A nanobody against a Sphingomonas PqqD family protein

A tyrosine on a β-strand, with an arginine on one side and another tyrosine on the other, marks this site on a PqqD family protein from Sphingomonas. Beside the strand lies a helix bearing both hydrophobic residues and further arginines. All structures here were modeled, and the effects on binding are estimates that no experiment has tested.

Target sequence: MAEAEPLDAVALAVWGAALADSTLVTQSSGVIGAEVDGETVLIGVDTGRYYGFDPVGSAIWLAIATPIRVDALCAKMIAHFAGDARAITLETRTFVARLLSRGLARTAD

Starting nanobody: QVQLQESGGGLVQPGGSLRLSCAASGLVSGIIAMSWYRQAPGKERELVATTRYETDTTQYADSVKGRFTISRDNAKNTVSLQMNSLKPEDTAVYYCNLLRREGGMTEEYWGQGTQVTVSS

In silico complex, binder last:
Amino acid sequence: MAEAEPLDAVALAVWGAALADSTLVTQSSGVIGAEVDGETVLIGVDTGRYYGFDPVGSAIWLAIATPIRVDALCAKMIAHFAGDARAITLETRTFVARLLSRGLARTAD
Amino acid sequence: QVQLQESGGGLVQPGGSLRLSCAASGLVSGIIAMSWYRQAPGKERELVATTRYETDTTQYADSVKGRFTISRDNAKNTVSLQMNSLKPEDTAVYYCNLLRREGGMTEEYWGQGTQVTVSS
């Protein structure tokens, strides 16, 4: 599990959009997490760094507790949240890229 | 990620002053707040001062109000803590803290700490 240089928001959106639909994504083993009042709180084991997710991020995090295809993840989010399907897909893919860039998620090959 | 570098700690007599600095580098967009915390031996880490970026407001622990001033230099992504009228009770390791939020993710970063010792 290696983390590349931090990416700004535009770069993460580009990376998220470029993930293959068939890519499996799952939570990394290097985090300790809990759900508190519908929000996710994580601590990276190696760094001790705190991460907090809003409700949408929490739903994505829970859905990748076991490996899931990127397209299946997006379909789950579209079914779960009200709103434009394209916007939900972009937000979901961008958040996945953000998790990958922090080493909080990994691709499962 | 963000890296935080504290400086300015040291040994000072009661009634003296110190100025701590914390420089943030790396991915410094989306900063919500920068804060100073301190931890004395055998005690829990406590919040000392916060500056919030969006509102440009500050908050202080009651124990330091009127003596400590937090300030920031946005051009350098630096916050400082001016500590006046120091007391032995202010002896602690002082930690810089940065809270950022982007894309539904909130992240917290800590510096390594700088020792402040107020001793007669």

Residues are numbered sequentially along each chain, without an antibody numbering scheme. In the starting model, the nanobody's CDR3 ran along the target strand, making backbone hydrogen bonds with Tyr50, Gly52 and Asp54. Each round applied mutations to the incumbent, the best design up to that point, and was judged against it. All mutations were in the nanobody.

Round 1 combined Leu27→His in CDR1 with Arg100→Ser and Gly104→Trp in CDR3, and was predicted to diminish binding. Position 27 shifted from the target's Pro6 to Asp8, while Ser100 had no steady contact where arginine had sat near the like-charged target Arg102. Trp104 kept the backbone bond to Asp54 and added packing on target residues including Val56, Ile60 and Phe95. The nanobody's Glu102 gained a salt bridge to target Arg98, but its Met105 lost contact with target Tyr51 and Arg102. The new packing may have disturbed the old, though no single mutation could be blamed.

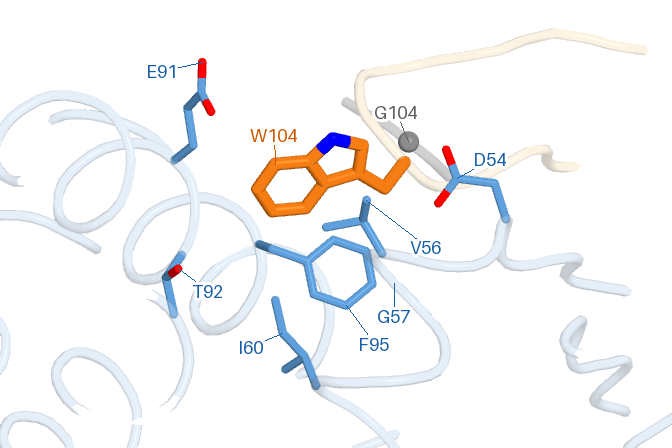
Gly104→Trp, with the old residue in gray, the new one in orange and target residues including Asp54, Val56, Ile60 and Phe95 in blue. In every panel, a dashed line is a polar contact in that particular model; a bond that most other predictions lack is treated as absent in the text.

In round 2, Leu27→Phe, Arg101→Phe and Glu102→Gln were together predicted to be strongly deleterious. The variant could not be placed on the target with confidence. In the incumbent, Leu27 had rested on target Pro6, Arg101 had formed a salt bridge with target Asp54, and Glu102 had lain against target Arg98. Removing charges that complemented the target was a plausible cause.

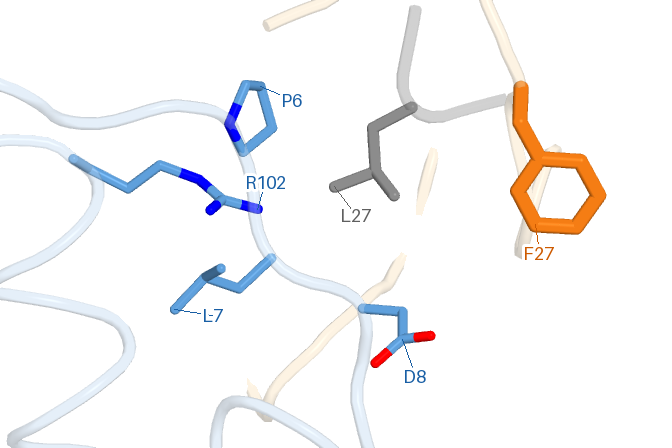
Leu27→Phe near target Pro6, Leu7, Asp8 and Arg102, with the variant laid onto the earlier design's pose.

Round 3 tried Glu102→Leu, Gly103→Ala and Tyr109→Glu, all in CDR3, and predicted binding fell sharply. No reliable arrangement of the complex emerged. The mutations removed an acid beside target Arg98, added a methyl group where glycine had grazed Phe95 and Arg98, and replaced the ring lying on target Arg49. Any of these could have mattered.

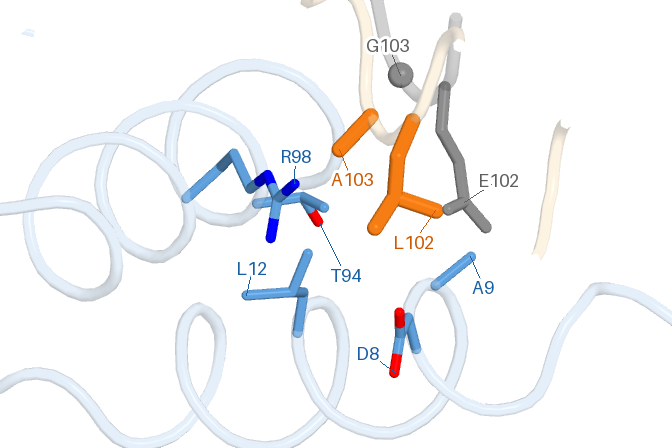
Glu102→Leu and Gly103→Ala near target Ala9, Leu12, Thr94 and Arg98.

Gly103→Phe, alone in round 4, was predicted to diminish binding greatly. The model again gave no trustworthy placement. Since the glycine had only brushed the target helix, its value probably lay in its small size or in the backbone angles it allowed the loop to adopt.

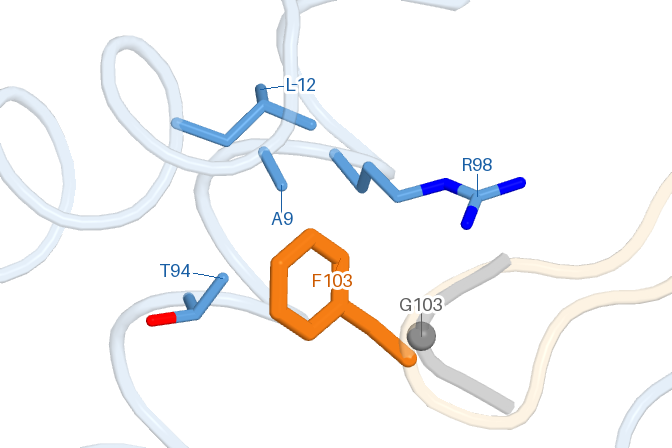
Gly103→Phe with target Ala9, Leu12, Thr94 and Arg98.

Round 5 brought Gly103→Arg, Met105→Gln and Glu107→Tyr, a set predicted to be highly deleterious. The binding mode became uncertain. Met105 had nestled among the target's Tyr51, Phe53, Phe95, Arg98, Leu99 and Arg102, a largely hydrophobic environment ill suited to an amide. Glu107 had packed on target Tyr51 and paired with Arg102, a salt bridge that tyrosine cannot make. With Gly103 also replaced, the causes could not be separated.

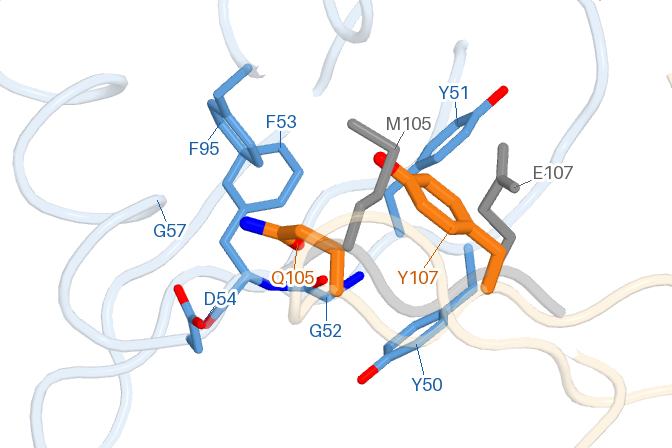
Met105→Gln and Glu107→Tyr laid onto the earlier design's pose, with target Tyr50, Tyr51, Phe53 and Phe95.

A large drop in binding was predicted for round 6, which made Leu27→Val, Arg101→Lys and Gly103→Asp. The nanobody had no well-defined position on the target. Valine shortened the side chain that had touched target Pro6, and lysine retained the charge that had paired with target Asp54. Both changes were fairly conservative, so suspicion fell on the loss of Gly103, in line with round 4.

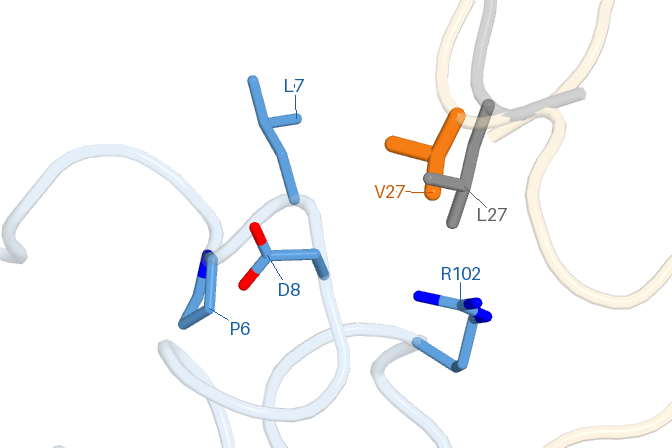
Leu27→Val beside target Pro6, Leu7, Asp8 and Arg102.

Round 7 joined Val28→Ile and Ile32→Lys in CDR1 with Met105→Phe, and was predicted to diminish binding severely. The modeled complex was too uncertain to interpret. Neither CDR1 residue had been in steady contact with the target, whereas Met105 had sat against its Phe53 and Phe95. A rigid ring might fit there less well than flexible methionine, although the CDR1 changes could also have altered the nanobody's own loops.

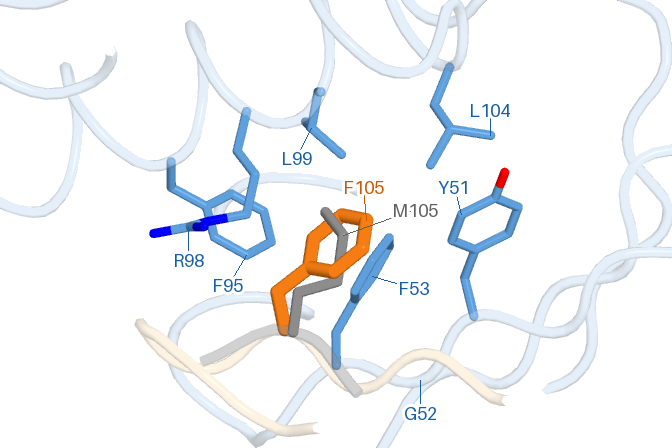
Met105→Phe among target Tyr51, Phe53, Phe95, Arg98 and Leu99.

Round 8 made one CDR3 mutation, Glu108→Asp, which was predicted to boost binding. Aspartate kept the packing and backbone pairing with target Tyr50. Its side chain now also hydrogen-bonded to the Tyr50 backbone, and its own backbone bonded to target Arg49. Nearby, the nanobody's Thr106 gained packing on Tyr50 and Glu107 gained a salt bridge to Arg49, although Met105 lost contact with target Tyr51 and Leu99. The shorter side chain apparently held the carboxylate at a better distance from the strand. This variant became the incumbent.

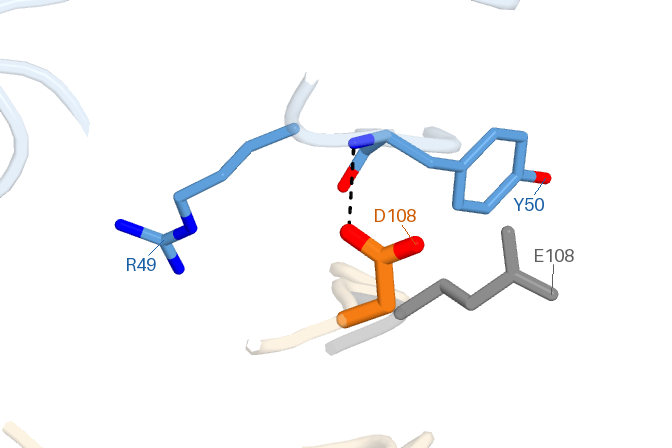
Glu108→Asp against target Arg49 and Tyr50.

In round 9, Met105→Lys was predicted to be very deleterious. No dependable complex was obtained. Methionine had packed on target Phe53, Phe95, Arg98 and Arg102. Lysine is similarly long and flexible, but it would bring a positive charge into a hydrophobic patch bordered by arginines, which probably explained the result.

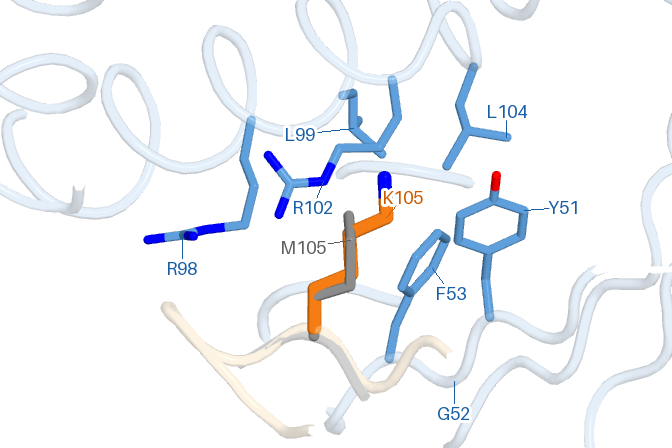
Met105→Lys laid onto the earlier design's pose, near target Phe53, Arg98, Leu99 and Arg102.

Arg100→Tyr followed in round 10, with a steep predicted loss of binding. The mutation removed a like charge near target Arg102, which might have seemed helpful. However, tyrosine found no steady contact, and the nanobody's Leu27 lost its packing on target Pro6. These changes did not explain so large an effect; Arg100 may have helped shape the loops.

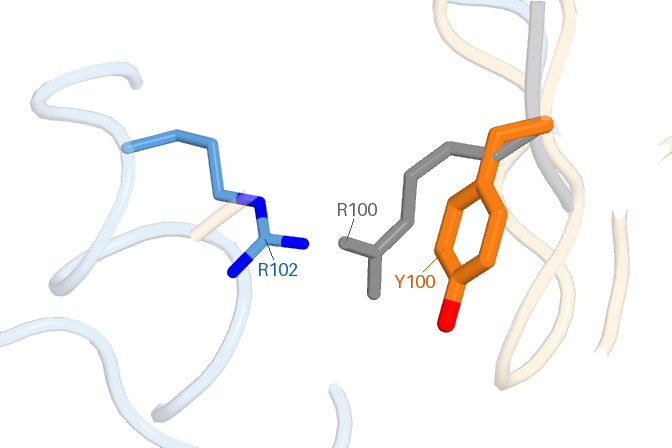
Arg100→Tyr near target Arg102.

Round 11 combined Glu102→Asp, Gly104→Ser and Glu107→Tyr, and was predicted to diminish binding sharply. The model did not settle on a convincing complex. Glu102 had by then only skimmed the target, but Gly104 had made the backbone bond to Asp54, and Glu107 had bridged target Arg49 and Arg102. Losing that acid between arginines was a likely, though unisolated, contributor.

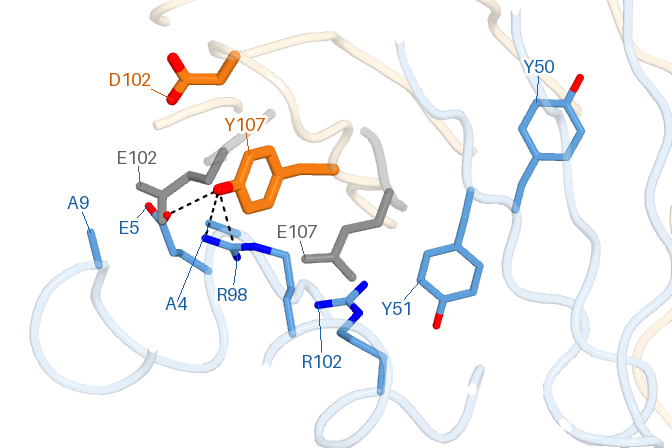
Glu107→Tyr and Glu102→Asp, with target Ala9, Tyr50, Tyr51, Arg98 and Arg102.

The sole mutation of round 12, Tyr109→Val, was predicted to be deleterious. Tyrosine had packed on target Arg49, whereas valine scarcely reached it. The position seemed to need a side chain long enough to lie against the arginine.

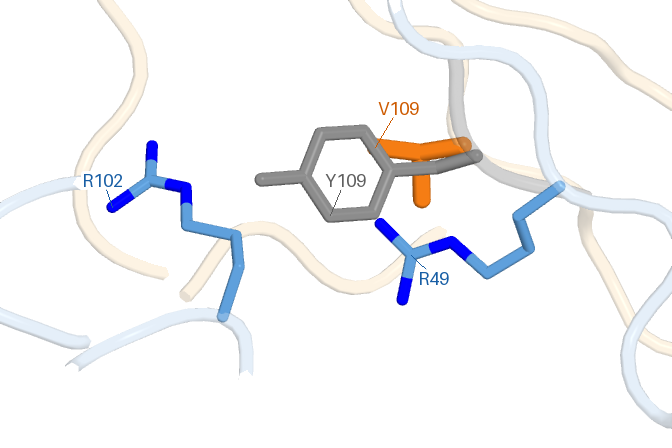
Tyr109→Val beside target Arg49 and Arg102.

For round 13, Gly104→Asn, Glu107→His and Tyr109→His, the prediction was much weaker binding. The nanobody's placement was unresolved. As in round 11, the glycine bonded to target Asp54 and the acid between target Arg49 and Arg102 were both replaced, and this time the ring on Arg49 also shrank. Their separate effects remained unknown.

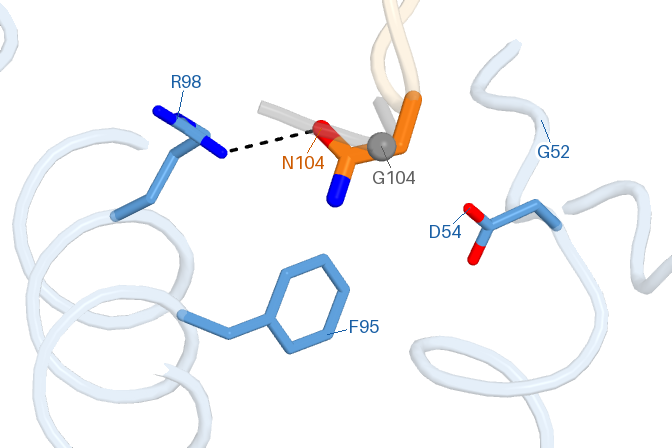
Gly104→Asn near target Gly52, Asp54, Phe95 and Arg98.

Round 14 introduced Leu99→Thr, Asp108→Asn and Tyr109→Phe in CDR3, together predicted to be strongly deleterious. Threonine lost the packing that leucine had made on target Tyr50. Asn108 still touched Tyr50 but lost its hydrogen bonds to that residue and to Arg49, while Phe109 kept the contact with Arg49. The weakened hold around Tyr50 was the likeliest explanation, with either of the first two mutations potentially responsible.

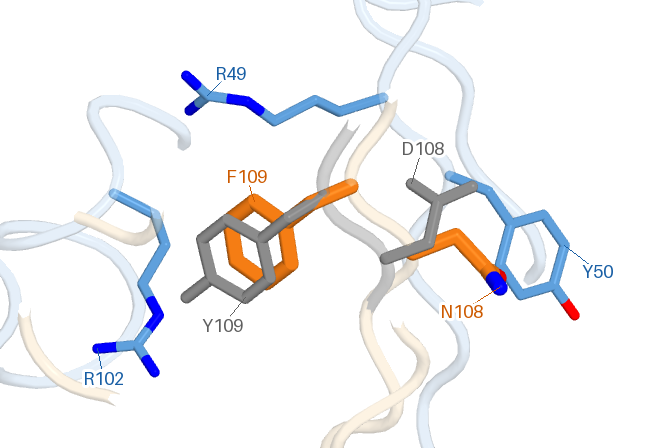
Asp108→Asn and Tyr109→Phe with target Arg49, Tyr50 and Arg102.

Leu27→Glu, Val28→Thr and Tyr109→Met made up round 15 and were predicted to be beneficial. Leu27 had lain on target Pro6, Leu7 and Asp8; glutamate kept the Leu7 contact and formed salt bridges with target Arg98 and Arg102. Thr28 had no steady contact, like the valine before it, and Met109 preserved the packing on target Arg49. The nanobody's framework Gln1 also gained a hydrogen bond to Arg49 and packing on Arg102. The new charge pairing offered a natural explanation, though the mutations were tested only together. All three were carried forward in the new incumbent.

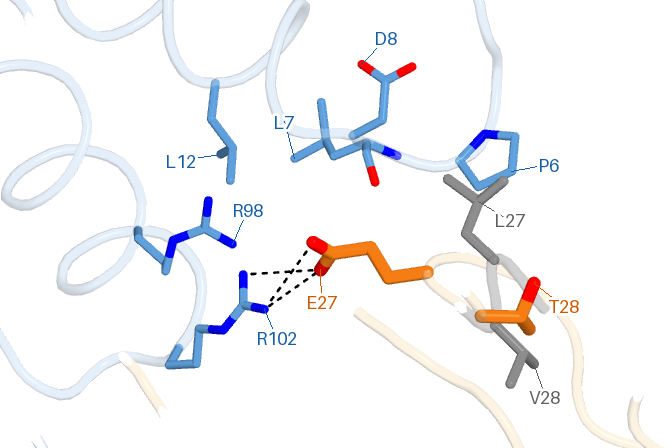
Leu27→Glu and Val28→Thr near target Leu7, Asp8, Arg98 and Arg102.

Round 16 tested Asp108→Val, which was predicted to diminish binding greatly. Valine retained the backbone pairing with target Tyr50 but lost the other hydrogen bonds and the packing on Arg49 and Tyr50. The nanobody's Thr106 also came off Tyr50, and new contacts from its Gln1 and Val2 to Arg49 did not compensate. Alongside the glutamate and asparagine variants, this suggested a need for both the short reach and the carboxylate of aspartate.

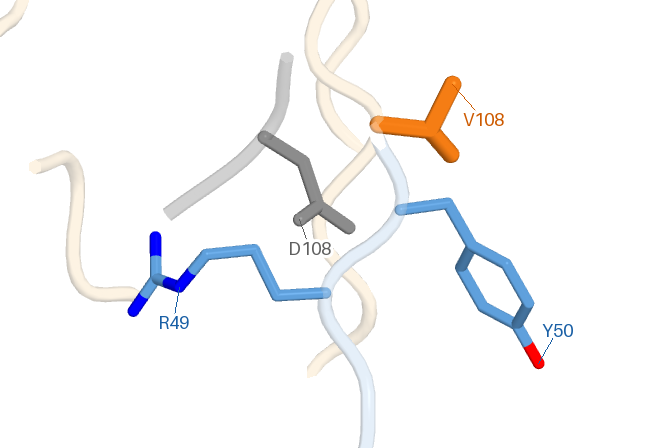
Asp108→Val against target Arg49 and Tyr50.

In round 17, Glu27→Tyr was predicted to be deleterious. Tyrosine packed on target Pro6, Leu7 and Asp8 and hydrogen-bonded to the Ala9 backbone, but gave up the salt bridges to Arg98 and Arg102. The nanobody's Glu102 picked up a bridge to target Arg98, while Gln1 lost its bond to Arg49. Charge pairing at position 27 appeared to be worth more than broader packing.

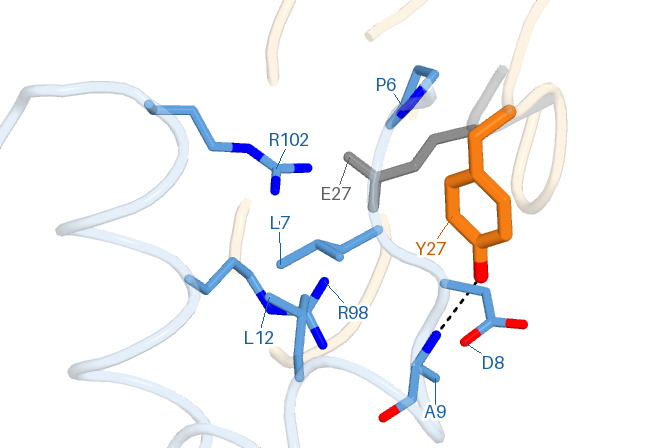
Glu27→Tyr with target Pro6, Leu7, Asp8, Ala9, Arg98 and Arg102.

The best design overall was that of round 15, carrying Leu27→Glu, Val28→Thr, Glu108→Asp and Tyr109→Met. It was predicted to bind far better than the starting nanobody, with moderate confidence in the modeled interface.

Final nanobody: QVQLQESGGGLVQPGGSLRLSCAASGETSGIIAMSWYRQAPGKERELVATTRYETDTTQYADSVKGRFTISRDNAKNTVSLQMNSLKPEDTAVYYCNLLRREGGMTEDMWGQGTQVTVSS

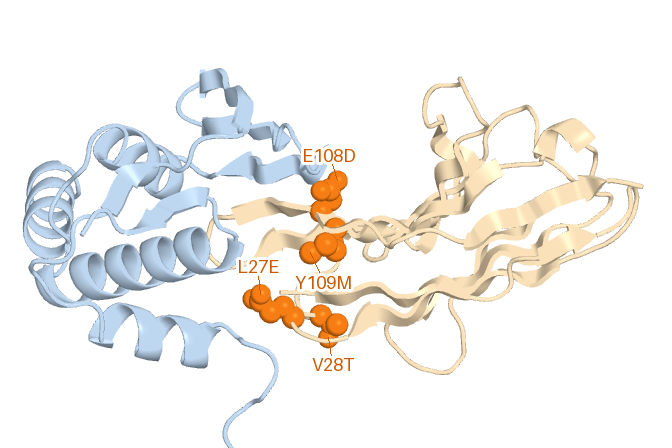
The whole final complex, with the target in pale blue, the nanobody in pale orange and side chains that differ from the start as orange spheres.

For this target, the predictions favored a CDR3 whose positions 104, 106 and 108 paired through the backbone with target Asp54, Gly52 and Tyr50. Aspartate was preferred at 108, with Leu99 of the nanobody also resting on Tyr50. Position 105 favored methionine, flexible and uncharged, against target Phe53 and Phe95. The target's Arg49, Arg98 and Arg102 were best met by glutamates at nanobody positions 27 and 107, together with a long side chain such as methionine or tyrosine at 109.

The predictions disfavored bulk at 103, a positive charge at 105, valine at 108 or 109, and tyrosine in place of Glu27 or Arg100, despite the like charges near that arginine. Every variant that replaced Gly104 or Glu107 also fared worse, although those substitutions were never tested alone.